The target is an anti-sigma factor antagonist from Acidobacteriota, or possibly one domain of it.

Target sequence: MRARAMQASVRQSGNATIVDVVGDIDLENSPRLRKTLLEALRQAPRVIVNLQQVGYIDSSGIASLVEGLKESQTRKTRFILFGLSKAAREVFRLTRLIHVFEVYETEEQALAA

Starting minibinder sequence: SERAREILRRIREAIDRFGDRVPPGYRDQLEIFADLARDSADDPELLRAVRLLVAMLIRRMRRAAEQQ

Structure prediction before any mutation:
């Protein structure tokens, strides 16, 4: 069940690459998410991760996002998240990652940043 | 940094105690956290986040090991 729960697809909007993630992120699929994020960061000045359709994300998924953040700092690209679920936002708050990432609620907000 | 070294010790202990009783994804993810801790040694805010995420993963790892 969990092994097939995640899809990540890539699209362009202006100078931004948007990564749409759908489904749950866990130990089995977080490496694939990580690879997608790192590839996008190598190719675009702005990478925006759409998490609106992610219901569950564990520490491995958050680690993939942290790895993306570190890559963006190295490349001096923008790495923006939007659509954190209530549960994911609580984890970001408890770990203080909410202050470390650029996080918005909507795609329009993320694109305007 | 001392904080990064503490995280690495916790990872090693978890792998030693539980690693053989859980799917290999747990060890693989702990190694990713180990790399993050090393790469973030100069960033105490990020290390604090990594430490908490490692604790969460180790808790799940222990529970999985107990189900074996």
């Amino acid at each position: 069940m969990r092994a097939r729960a995640m899809q990540a697809s890539v699209r362009q909007s202006g100078n931004a690459t948007i990564v749409d993630v759908v489904g749950d992120i866990d130990l089995e699929n977080s490496p694939r998410l990580r690879k997608t994020l790192l590839e996008a960061l190598r190719q675009a000045p702005r990478v925006i991760v759409n998490l609106q359709q992610v219901g569950y994300i564990d520490s491995s998924g958050i680690a993939s996002l942290v790895e993306g953040l570190k890559e963006s700092q190295t490349r001096k690209t923008r790495f923006i998240l939007f659509g954190l679920s209530k549960a994911a936002r609580e984890v970001f708050r408890l770990t203080r990652l909410i202050h470390v990432f650029e996080v918005y609620e909507t795609e329009e907000q993320a694109l305007a940043a | 940094s001392e904080r990064a070294r503490e995280i690495l010790r916790r990872i090693r202990e978890a792998i030693d105690r539980f690693g053989d009783r859980v799917p290999p994804g747990y060890r693989d993810q702990l190694e990713i956290f180990a790399d993050l801790a090393r790469d973030s040694a100069d960033d105490p805010e990020l290390l604090r986040a990594v430490r908490l995420l490692v604790a969460m993963l180790i808790r799940r790892m222990r529970r999985a090991a107990e189900q074996q």

All structures and binding outcomes described here are computed predictions, and none has been measured.

## Variant 1: L57A

L57, in the binder's third helix, rests against L27 in a target loop. Predicted engagement of the target by the L57A variant wanes sharply, and the parent sequence, meaning the best design so far, is kept. The complex can no longer be modelled reliably. Alanine is probably too short to supply the hydrophobic contact that leucine makes.

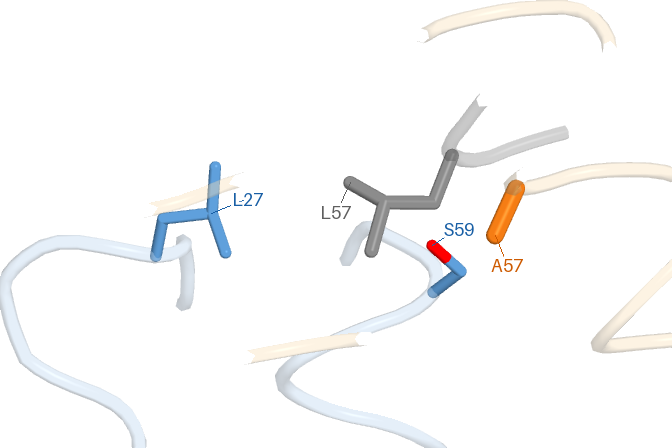
The L57A swap near target L27 and S59, with the old side chain in gray, the new one in orange and target residues in blue. Throughout, dashed lines are the polar contacts of just the one model drawn; the description keeps to bonds found in a majority of the models.

## Variant 2: G25A

G25, in the binder's second helix, only grazes target L27. When G25A is introduced, the modelled complex is tighter, and this variant becomes the parent sequence. The new methyl group lies against L27. Alanine also favors a helix more than glycine does, so both contact and stability may contribute.

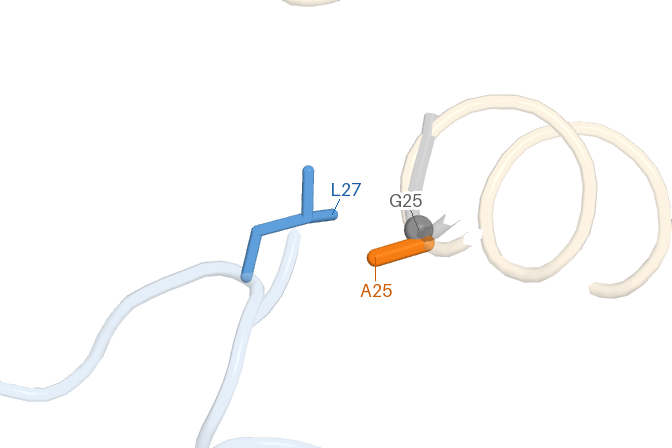
The G25A swap beside target L27.

## Variant 3: D43E/L52I

Binder D43, in the loop between the second and third helices, has no lasting target contact, while L52, in the third helix, meets target T95. What D43E/L52I produces is tighter predicted binding, and both swaps are carried forward. E43 forms a salt bridge with target K70, plausibly because glutamate reaches farther than aspartate. I52 keeps T95 and adds target L94. Either swap, or both, could account for the gain.

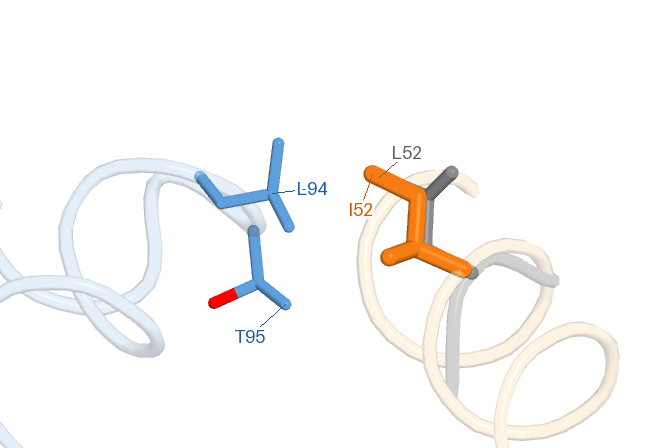
The L52I swap with target L94 and T95.

## Variant 4: Q29H/A49L

Q29, in the binder's second helix, contacts target L27 and S60, and A49, in the third, sits against target L97. With Q29H/A49L, the predicted hold on the target loosens greatly, so neither swap is kept. No dependable arrangement of the complex emerges. A rigid histidine ring may fit poorly where glutamine lies, or leucine may crowd a space suited to alanine, but the pair cannot distinguish these possibilities.

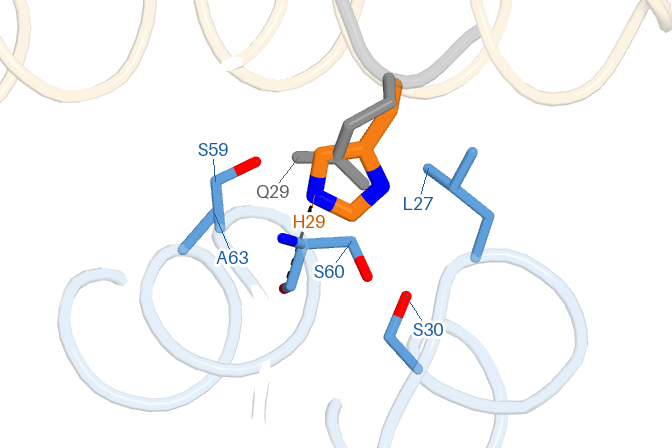
The Q29H swap with target L27, S30, S59, S60 and A63.

## Variant 5: E43M

Binder E43 pairs with the positive charge of target K70. In predicted binding, E43M is a step back from the parent sequence and is discarded. Methionine only brushes target K70 and Q73. Because it offers length without charge, the result suggests that the salt bridge is what makes glutamate useful here.

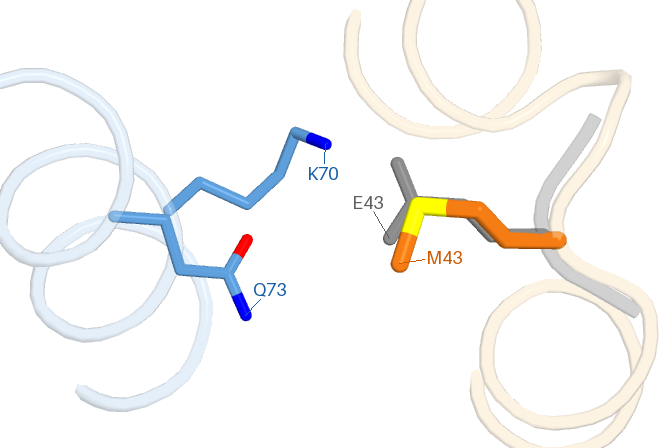
The E43M swap near target K70 and Q73.

## Variant 6: Y26I

Y26, in the binder's second helix, lies against target L27. Engagement of the target by the Y26I variant is predicted to weaken, and tyrosine stays. Isoleucine still touches L27, so the contacts alone do not explain the loss. A broad aromatic ring may cover the leucine better than a compact, branched side chain does.

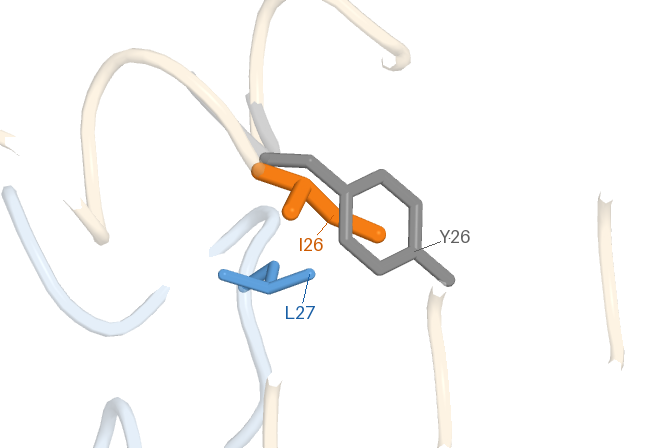
The Y26I swap beside target L27.

## Variant 7: R60Q

Binder R60, in the third helix, forms a salt bridge with D58 in a target loop. When R60Q is introduced, the modelled complex is about as tight as before, and the parent sequence stands. Glutamine makes only glancing contact with target L27 and D58, while binder M56 now meets target V91. The salt bridge may be worth little, or the new hydrophobic contact may offset its loss.

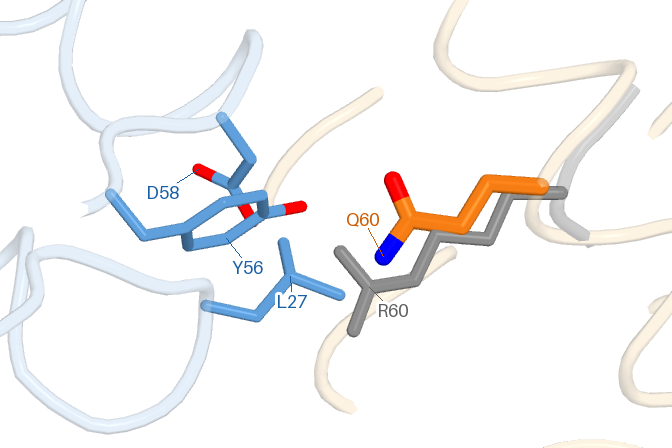
The R60Q swap with target L27, Y56 and D58.

## Variant 8: S40Q/R48W

S40, in the binder's second helix, hydrogen-bonds to target K70. R48, in the third, lies against target R96, bringing like charges together. What S40Q/R48W produces is weaker predicted binding, and the pair is dropped.

Locally, both new residues look well placed. Q40 keeps the hydrogen bond and lies along K70, while W48 contacts target T95 and R96 and hydrogen-bonds to the backbone of target L94. However, binder E43 loses its salt bridge with K70, and binder L46 loses its contact with the same lysine. Those losses may outweigh the gains, though neither swap can be singled out.

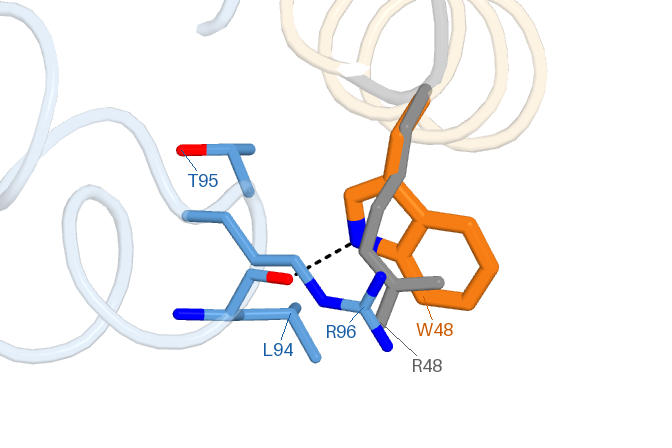
The R48W swap with target L94, T95 and R96.

## Variant 9: F33M

F33, in the binder's second helix, rests on S59 and A63 of a target helix. With F33M, the predicted hold on the target is essentially unchanged, and the parent sequence is retained.

Methionine keeps only A63, and its neighbors adjust. Binder M56 picks up target S59, L53 trades target T95 for A63, and A25 settles against target L27, while binder I52 and L57 lose target L94 and L27, respectively. A flexible, nonpolar side chain appears able to stand in for the ring.

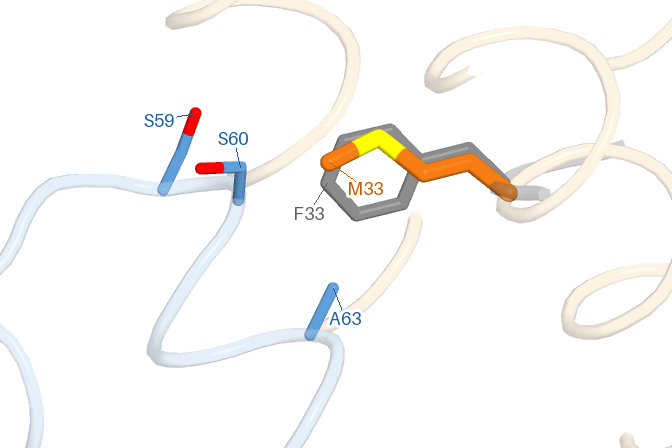
The F33M swap with target S59, S60 and A63.

## Variant 10: F33Y

This swap adds a hydroxyl to binder F33, the ring that lies over target S59 and A63. In predicted binding, F33Y falls far below the parent sequence and is not adopted. Tyrosine keeps A63 and hydrogen-bonds to both the side chain and backbone of S59. Binder M56 also reaches S59, but L53 loses target T95. The new hydrogen bonds may fail to repay the cost of taking a polar group out of water and fitting it into a snug site.

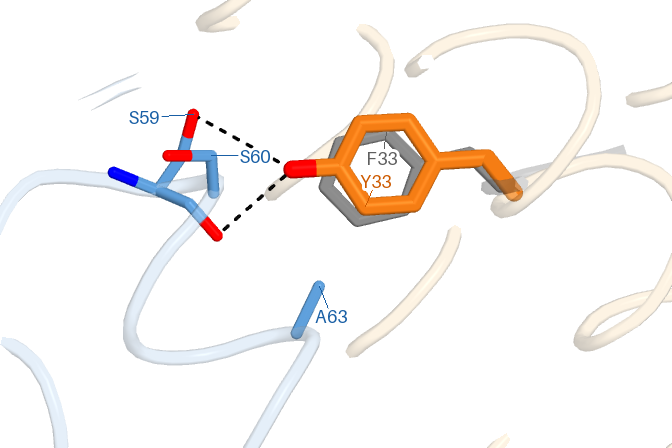
The F33Y swap with target S59, S60 and A63.

## Variant 11: Q29G

Here the binder loses the side chain of Q29, which contacts target L27 and S60. Computed engagement of the target by the Q29G variant drops steeply, and glutamine stays. Glycine scarcely reaches L27 and loses S60. Contacts gained by binder A25 with target L27 and by binder M56 with target V91 do not compensate. The swap probably leaves a gap and may also destabilize the second helix.

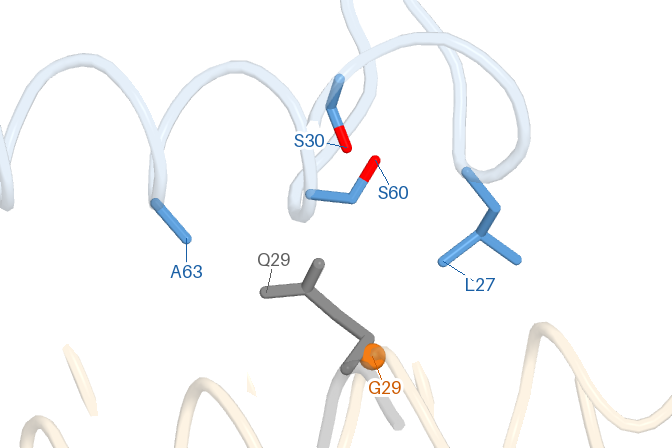
The Q29G swap with target L27, S30, S60 and A63.

## Variant 12: F33S/A49M

Binder F33 covers target S59 and A63, and binder A49 sits against target L97. When F33S/A49M is introduced, the complex is predicted to be far weaker, and both swaps are discarded. The binder has no reliable placement on the target. Serine removes a large nonpolar surface, while methionine adds bulk that may not fit, and either could be responsible. Both enlargements of A49 accompany large losses, but neither is tested alone.

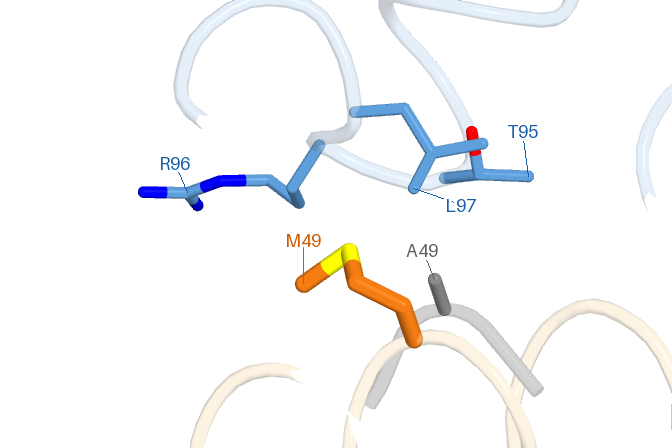
The A49M swap with target T95, R96 and L97.

## Variant 13: L57F

Binder L57 contacts target L27 from the third helix. What L57F produces is tighter predicted binding, and this variant becomes the parent sequence. Phenylalanine keeps the L27 contact, binder A25 also rests against L27, and binder I32 gains target E67. Taken with L57A, the result suggests that a larger hydrophobic surface suits this position, perhaps by seating the whole binder better.

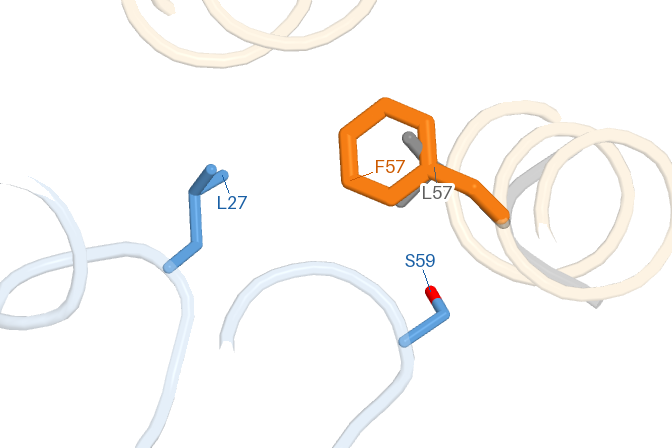
The L57F swap with target L27 and S59.

## Variant 14: F33R

Arginine replaces the nonpolar ring of binder F33 over target S59 and A63. With F33R, the modelled hold on the target loosens greatly, and the parent sequence is unchanged. R33 hydrogen-bonds to the side chain and backbone of S59 but gives up A63. Binder Q29 gains hydrogen bonds to target S30 and S60, and binder M56 meets S59. As with tyrosine, extra polar contacts accompany a poorer prediction, probably because this site tolerates a buried polar or charged group badly.

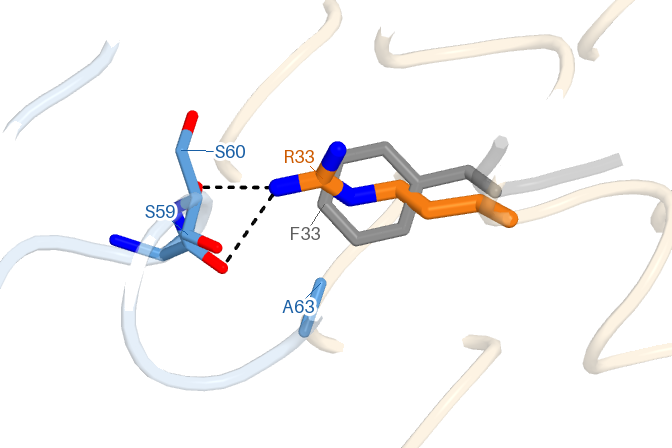
The F33R swap with target S59, S60 and A63.

## Variant 15: L53I/F57L

In the binder's third helix, L53 spans target S59, I62 and T95, and F57 lies against target L27. In predicted binding, L53I/F57L is a large regression from the parent sequence, and neither swap is kept.

I53 retains only T95, and L57 touches S59 instead of L27. Binder Y26, I32 and A49 lose target L27, E67 and T95, respectively, although binder Q29 and S40 gain hydrogen bonds to target S59 and K70. Undoing L57F likely costs something, and isoleucine's branch near the backbone may limit its reach, but their shares of the loss are unresolved.

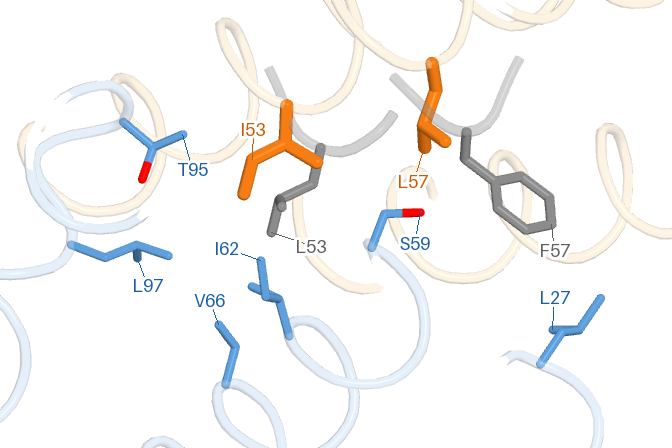
The L53I/F57L swaps with target L27, S59, I62, V66, T95 and L97.

## Variant 16: E45I/R48G

E45, in the binder's third helix, only skims target H99 and V100. Binder R48 lies against the like-charged target R96 and, in this parent sequence, hydrogen-bonds to the backbone of target L94. Predicted engagement of the target by the E45I/R48G variant stays about the same, and the swaps are not carried forward. I45 rests against V100, while G48 makes no lasting contact. A new hydrophobic contact and relief of charge repulsion may balance the loss of arginine's interactions, or both positions may matter little.

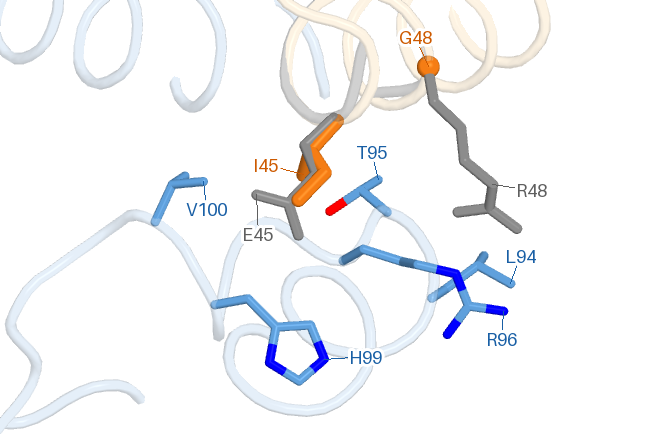
The E45I/R48G swaps with target L94, T95, R96, H99 and V100.

## The resulting design

The best design carries G25A/D43E/L52I/L57F. It is predicted to bind far better than the starting minibinder, and its interface is modelled with confidence.

Final sequence: SERAREILRRIREAIDRFGDRVPPAYRDQLEIFADLARDSADEPELLRAVRILVAMFIRRMRRAAEQQ

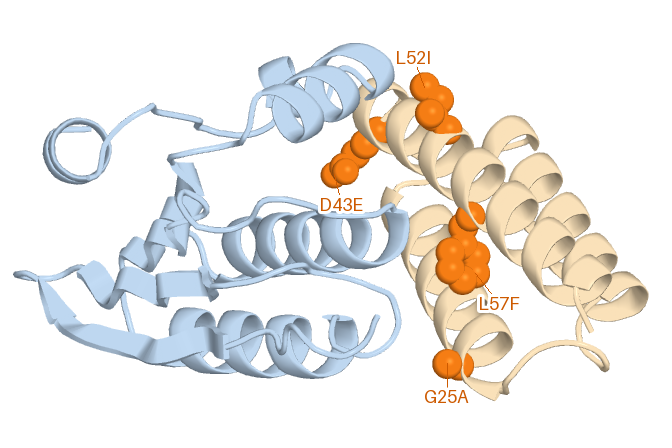
The whole final complex, with the target in pale blue, the binder in pale orange and the side chains that differ from the start as orange spheres.

## What the target wants

The predictions favor a close, largely nonpolar fit by the binder's second and third helices. Around target L27, they prefer alanine to glycine at binder position 25, tyrosine to isoleucine at 26 and a large hydrophobic residue at 57, where phenylalanine does best. Glutamine at 29, reaching target L27 and S60, fares far better than glycine.

Over target S59 and A63, binder position 33 favors phenylalanine or methionine. Tyrosine and arginine are best avoided there, despite their hydrogen bonds. Binder L36 and L46 cover target V66, though neither is varied. A49, I52 and L53 cover the patch formed by target I62, L94, T95 and L97, and the evidence for keeping them comes only from paired swaps.

Among charged contacts, the predictions favor glutamate at binder position 43, with its salt bridge to target K70 left undisturbed. Positions 45, 48 and 60 appear more forgiving. Overall, they favor keeping target L27 well covered and position 33 nonpolar over adding hydrogen bonds.